Molecular recognition of an SRPBCC family protein by a minibinder

A tyrosine, offering both an aromatic face and a hydroxyl group, stands out from the largely nonpolar helical surface of this target, an SRPBCC family protein from Hyphomicrobiales. All structures and binding changes described here are computed predictions, not experimental observations.

Target: MLVLKSSVCVDASPQIVWEYLARVENVTHWVPAINKAWCEDNQSRGEGTVRHCKLDKFAIRETFIEWDEGRSFKYIATGAPMIKSASNRWSLEEINGQTLITSYAEIIVKGGVFGRLLEPMIFLATKYALPNALAPLKYYIETGKAFEGDAKDLPLAAAFC

Starting binder: DDDDDDDELLAFFDFFWGIFGGMMEDLLSNKSFDTSPFGKGPITASELKDFEDSLLSAAEKMNSPKVKKKIEKFLKAVRKLRKR

Folding the sequences together gives this model.
Amino acid sequence: MLVLKSSVCVDASPQIVWEYLARVENVTHWVPAINKAWCEDNQSRGEGTVRHCKLDKFAIRETFIEWDEGRSFKYIATGAPMIKSASNRWSLEEINGQTLITSYAEIIVKGGVFGRLLEPMIFLATKYALPNALAPLKYYIETGKAFEGDAKDLPLAAAFC
Amino acid sequence: DDDDDDDELLAFFDFFWGIFGGMMEDLLSNKSFDTSPFGKGPITASELKDFEDSLLSAAEKMNSPKVKKKIEKFLKAVRKLRKR
């Protein structure tokens, strides 16, 4: 099991930040790899929401199993290649008039002949990508606009407030 | 179900190749990126060795020529990094 934790400090109140995150289809504005996102049954927030994310070669199905309005949510994701399942909890904390957004993910790699042999690859790719992964989210919330460029061209987002 | 397994592995390698290509570019240009909140620091020689060993093991166990070709692409890239 891989554990990934990341955070970003956003210069906005938790109430403002929550409104960006709580409409879960908004993920397309800050995750460049997601081409399209939609929710089942026209439910785009709250416990029981099911979000679909389409990437170039695969789709991810995410079920929101915990929802603490204004504070946090958690979903379980399936459909990524070689991944048995993943969970991800997003939470907000107000610090000095700013909001710290934290993502806590647990990833279960598929067993079998190749599953565990690929963990060093996943680790290395995530170690490289993770520090800047939330910069587009910071940009989106602070400007109201999706960043239209390579995320590595954004300033490194402060991980703490 | 061999064909389904191959398609999944091909999608996996294609997705991670996009990330790895950026990493290659940055490392070969000596760009620093050691600001992970998890205290990871720069990518180490040991981490690159673990990656190469994993790729070699995967290549040995793979029956699919298409997947082997993807693995060899990664192997060539990581060996170039380890020799700089």

The tyrosine is the target's Tyr128. The binder's first helix runs from the target's Pro81 and Met82 past Met121 to this ring. A loop follows, and the second helix lies along the target's Leu117 to Lys127. Each candidate mutates the template, the best binder so far.

1. Against the template, Asp26→Asn/Ile43→Leu/Phe74→Leu is predicted to leave a far poorer binder. In the template, Asp26 hydrogen-bonds to the target's Tyr128, while Ile43 and Phe74 meet its Leu124 and Met121. The candidate has no reliable docked structure, so these conservative-looking changes cannot be judged separately.

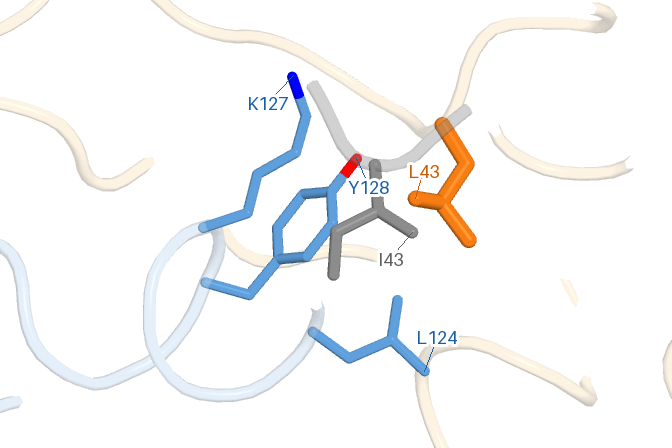
Ile43→Leu near Leu124, Lys127 and Tyr128, with the old side chain gray, the new one orange and target residues blue. The close-ups each come from a single predicted structure, whose polar contacts are dashed; the text counts only contacts that most of the models share.

2. If Asp26→Phe/Ser54→Ile is engineered in, the target is expected to find the binder a far looser partner. Both side chains lose their hydrogen-bonding groups, which served the target's Tyr128 and Leu117 backbone. That may be the cost, but no dependable complex emerges to show it.

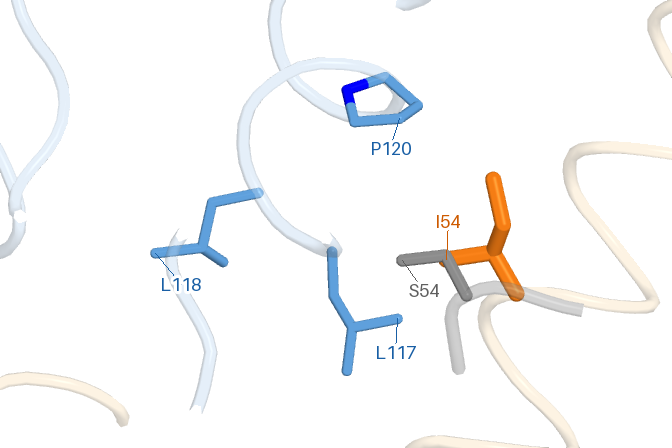
Ser54→Ile near the target's Leu117, Leu118 and Pro120.

3. Grafting Phe13→Val/Glu47→Tyr onto the template greatly loosens its predicted grip. Phe13 lies against the target's Leu118 and Met121, and Glu47 forms a salt bridge with its Lys127. Valine has less reach and tyrosine lacks the charge, though the candidate's placement is too uncertain to trace either effect.

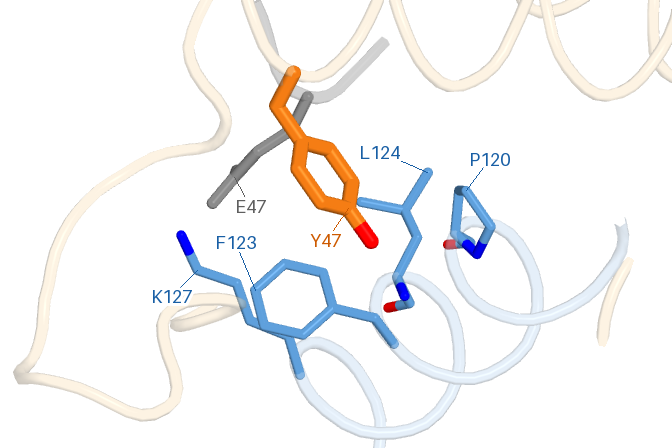
Glu47→Tyr, overlaid on the earlier pose, near the target's Phe123, Leu124 and Lys127.

4. Under Phe20→Leu, computed affinity moves sharply upward. Phe20, in the first helix, has no steady target contact, whereas leucine rests on the target's Ala125. The binder's Ser54 and Leu55 also reach the target's Met121 as Phe16 and Phe74 leave it. The smaller aliphatic side chain probably lets the helices seat better. This candidate becomes the template.

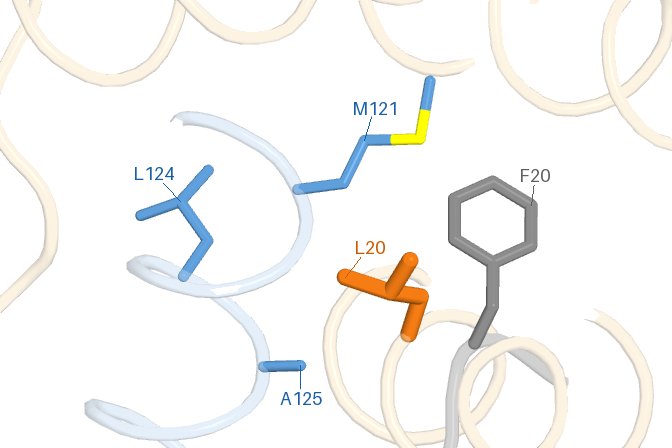
Phe20→Leu near the target's Met121, Leu124 and Ala125.

5. Ile19→Met/Met23→Arg is predicted to make a much poorer binder than the template. Ile19 touches the target's Ala125, and Met23 its Leu124 and Tyr128. Arginine would bring charge into this nonpolar patch, a plausible liability, but no credible binding geometry is found.

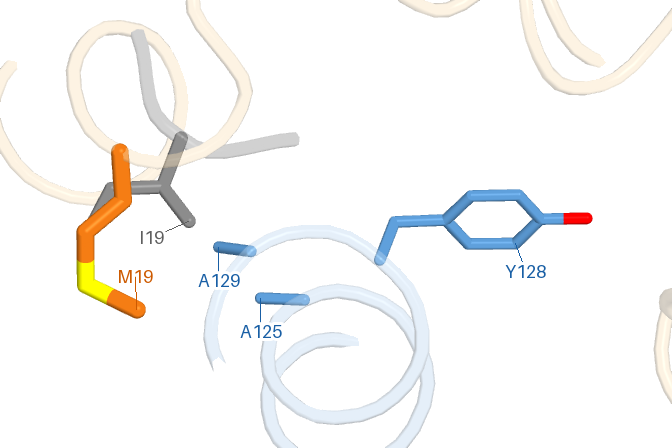
Ile19→Met near the target's Ala125, Tyr128 and Ala129.

6. With Phe15→Trp/Phe16→Met built in, the target should find the binder a tighter partner, by prediction. Tryptophan keeps the target's Phe58 and trades its Leu55 for Ala80, Pro81 and Ile83. Methionine keeps the target's Ala125 and adds Met121. A broad ring and a flexible chain seem to suit these neighboring surfaces, and both are carried forward.

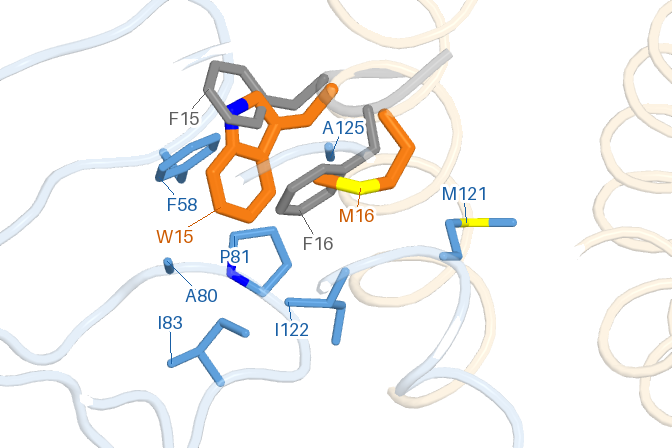
Phe15→Trp/Phe16→Met with the target's Phe58, Ala80, Pro81, Ile83, Met121 and Ala125.

7. Grafting on Asp5→Leu/Lys40→Val/Phe51→Leu improves the modelled grip. Lys40, in the loop, only grazes the target's Lys127; valine contacts its Leu4, Ser6 and Lys127, and the binder's Phe38 gains backbone hydrogen bonds to the target's Ser6 and Ser7. Leu51 retains the target's Met121 and Leu124, while position 5 still has no steady partner. A better-seated loop may explain the gain. All three mutations enter the template.

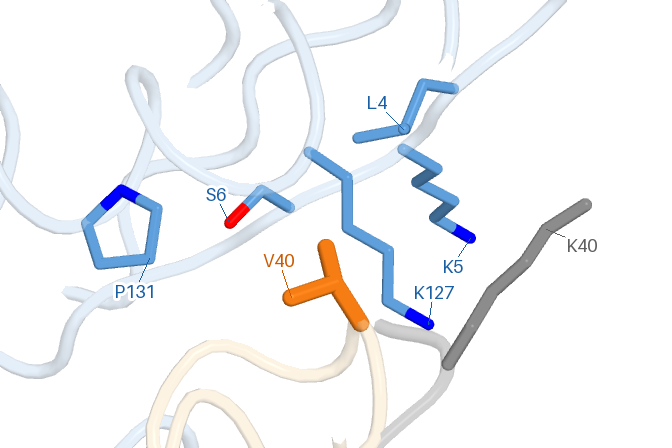
Lys40→Val, with the old binder overlaid on the new pose, near the target's Leu4, Ser6 and Lys127.

8. Under Asp14→Glu/Leu20→Arg, predicted affinity falls steeply. Asp14's salt bridge to the target's Lys57 dwindles to a marginal touch. Position 20 abandons the target's Leu124 and Ala125, arginine instead hydrogen-bonding to the backbone of its Pro32, and the binder shifts. The nonpolar seat that suits leucine probably rejects a long, charged side chain.

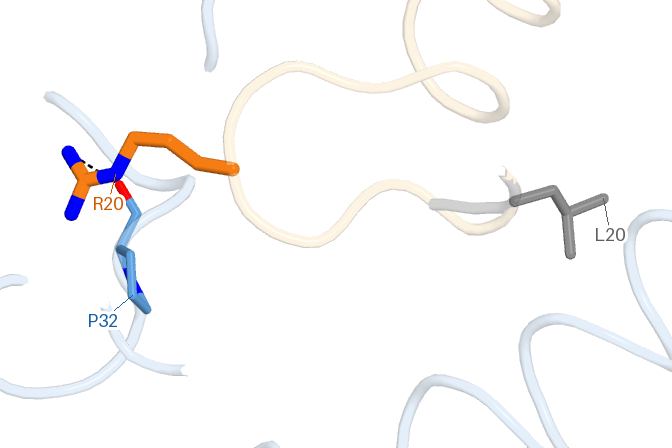
Leu20→Arg, with the old binder overlaid on the new pose, near the target's Pro32.

9. Against the template, Phe33→Tyr/Ala58→Ser is predicted to leave binding about the same. The loop's new tyrosine keeps the target's Tyr128 but loses Pro131 and Asn132. Serine, like alanine, scarcely reaches the target's Phe114, Leu117 and Leu118. Neither hydroxyl finds a partner on the target, and the template stands.

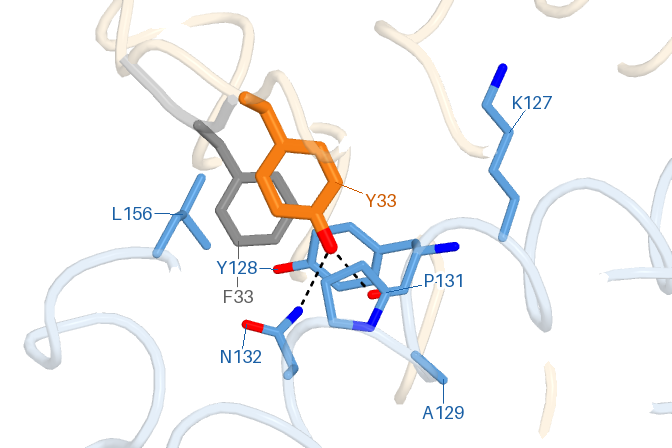
Phe33→Tyr near the target's Tyr128, Pro131 and Asn132.

10. If Phe13→Val/Phe33→Leu is introduced, the target is expected to find an essentially unchanged partner. Position 13 lets go of the target's Met121, and position 33 of its Tyr128, Pro131 and Asn132. Both rings appear dispensable, which casts suspicion on Glu47→Tyr in candidate 3, although that template differed. Neither mutation is kept.

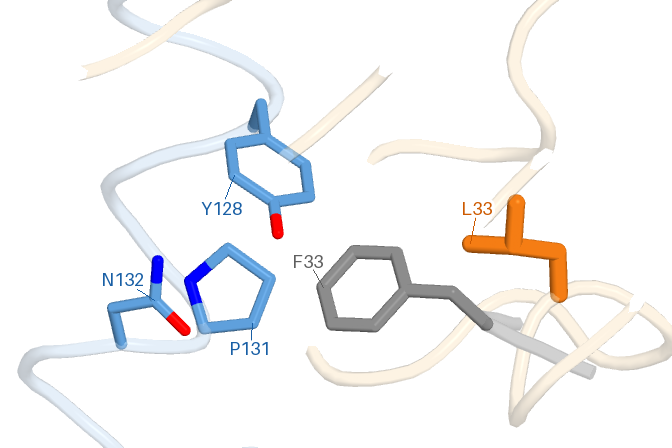
Phe33→Leu near the target's Tyr128, Pro131 and Asn132.

11. Grafting Ala11→Leu/Ser57→Ala/Ala58→Ile onto the template strengthens its predicted grip. Leu11 extends beyond the target's Pro81 to its Lys57 and Phe58. In the second helix, Ala57 stays against the target's Leu117, and Ile58 engages the Phe114, Leu117 and Leu118 that alanine and serine hardly reach. The binder's Leu5 now meets the target's Met82 and Phe114. Added nonpolar coverage apparently outweighs lost hydrogen bonds from the binder's Val40 and Ser54. This is the new template.

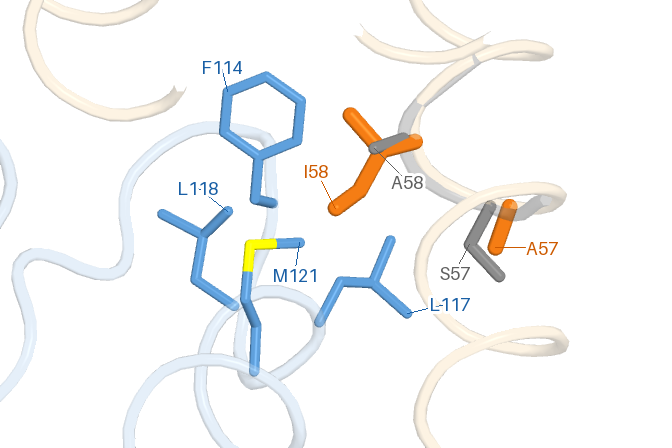
Ser57→Ala/Ala58→Ile near the target's Phe114, Leu117, Leu118 and Met121.

12. Under Leu9→Phe/Phe12→Met, computed affinity moves downward. Phe9 adds the target's Leu118, while position 12 exchanges its Met121 for Ile83. The binder's Trp15 comes away from the target's Ala80, Pro81 and Ile83, suggesting that moving the ring along the first helix disturbs a neighboring fit.

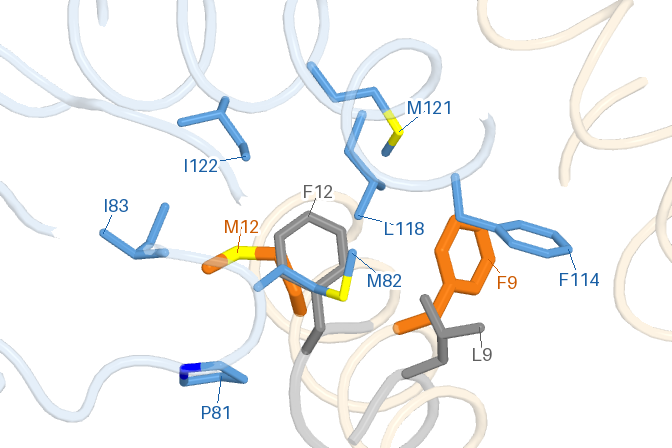
Leu9→Phe/Phe12→Met near the target's Pro81, Met82, Ile83, Phe114, Leu118 and Met121.

13. Met23→Gly/Glu47→Gln/Ser54→Ala is predicted to leave a far poorer binder. Glycine all but vacates the target's Tyr128, which also loses its hydrogen bond from the binder's Asp26. Glutamine reduces the salt bridge with the target's Lys127 to a hydrogen bond, while Ala54 retains the target's Pro120. Lost contact and charge are likely causes, and glycine may also destabilize the helix.

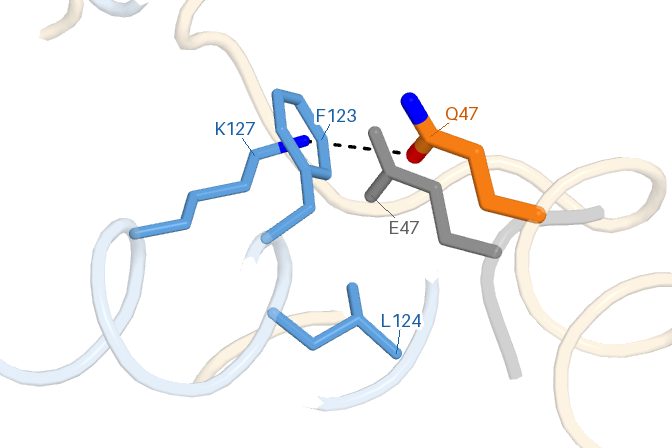
Glu47→Gln near the target's Phe123, Leu124 and Lys127.

14. With Leu5→Val/Lys31→Trp/Glu47→Trp engineered in, the target is expected to find a much looser partner. Valine falls short of the target's Met82 and Phe114, and Trp31 only brushes the Lys152 that lysine contacted. Trp47 spreads over the target's Phe123, Leu124 and Lys127 but forfeits the salt bridge. As in candidates 3 and 13, the charge may matter, though it is never removed alone.

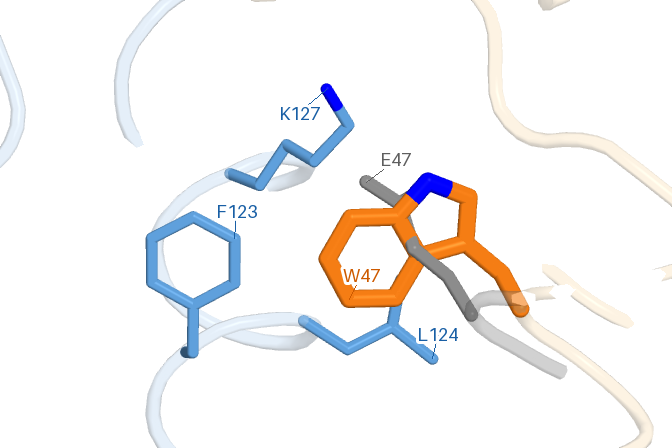
Glu47→Trp near the target's Phe123, Leu124 and Lys127.

15. Grafting on Phe38→Leu/Pro42→Thr/Ile43→Glu loosens the modelled grip. All three loop positions disengage. Phe38 had nestled among the target's Val8, Pro131, Leu134, Ala135 and Ala158, with backbone bonds to Ser6 and Ser7. Pro42 had bonded through its backbone to the target's Lys127, and Ile43 had covered its Leu124 and Lys127. The loop seems to act as a second anchor.

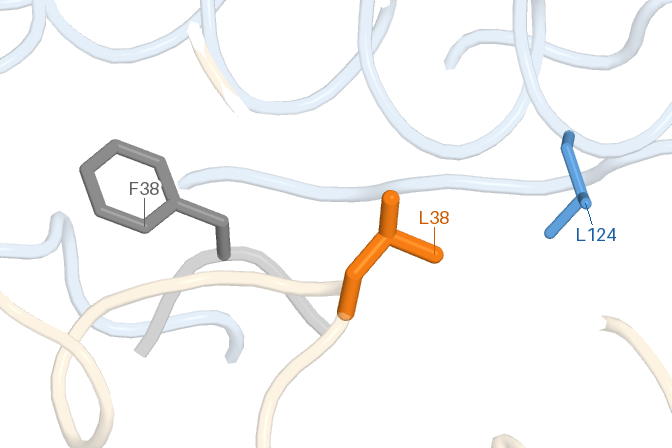
Phe38→Leu, with the old binder overlaid on the new pose and the target's Leu124 shown.

16. Under Glu8→Leu/Asp14→Lys/Leu51→Gln, predicted affinity drops sharply. The mutations remove the acids paired with the target's Lys110 and Lys57, and put a polar amide where leucine meets its Met121 and Leu124. Each could be costly, but no trustworthy complex is available to distinguish them.

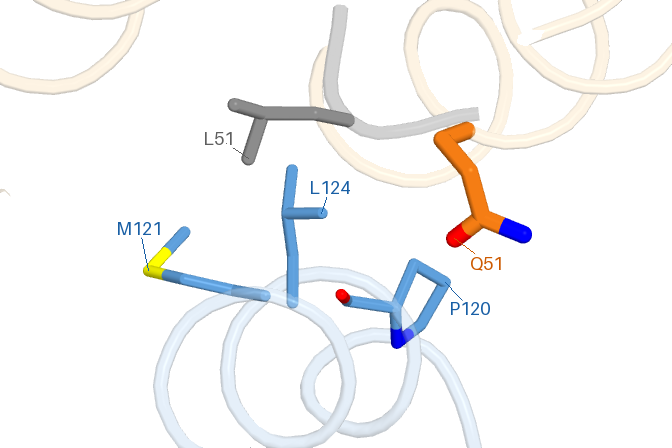
Leu51→Gln, overlaid on the earlier pose, near the target's Pro120, Met121 and Leu124.

The best design is candidate 11, which also carries the mutations of candidates 4, 6 and 7. It has a confidently modelled interface and is predicted to bind far better than the starting binder.

Final binder: DDDDLDDELLLFFDWMWGILGGMMEDLLSNKSFDTSPFGVGPITASELKDLEDSLLAIAEKMNSPKVKKKIEKFLKAVRKLRKR

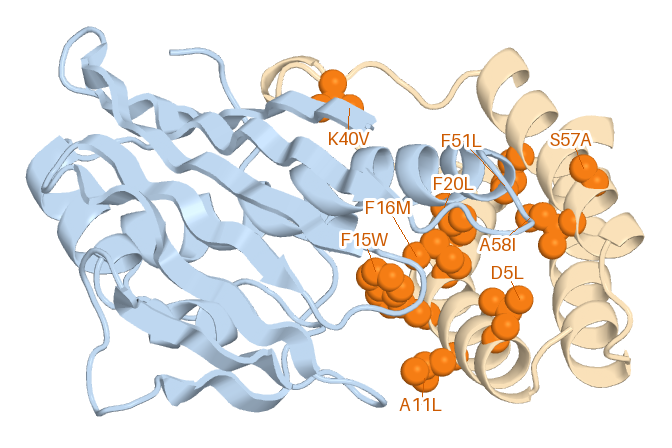
The final complex, with the target pale blue, the binder pale orange and side chains that differ from the start as orange spheres.

The predictions favor a nonpolar core of well-matched sizes. The clearest case is the binder's Leu20 against the target's Leu124 and Ala125; other preferences rest on grouped mutations. In the first helix, they favor Leu11, Phe12 and Trp15 around the target's Pro81, Met16 at its Met121, and Met23 at its Tyr128. In the second, Leu51 and Ile58 cover the target's nonpolar stretch from Phe114 to Leu124, while Phe38, Val40 and Ile43 hold the loop in place.

Around this core, the predictions favor acids at binder positions 8, 14, 26 and 47, facing the target's Lys110, Lys57, Lys152 and Lys127 respectively. Positions 13 and 33 appear tolerant. They disfavor trading these acids for bulk, stripping the loop of its nonpolar anchors, and placing charged or polar side chains at core positions 20, 23 and 51.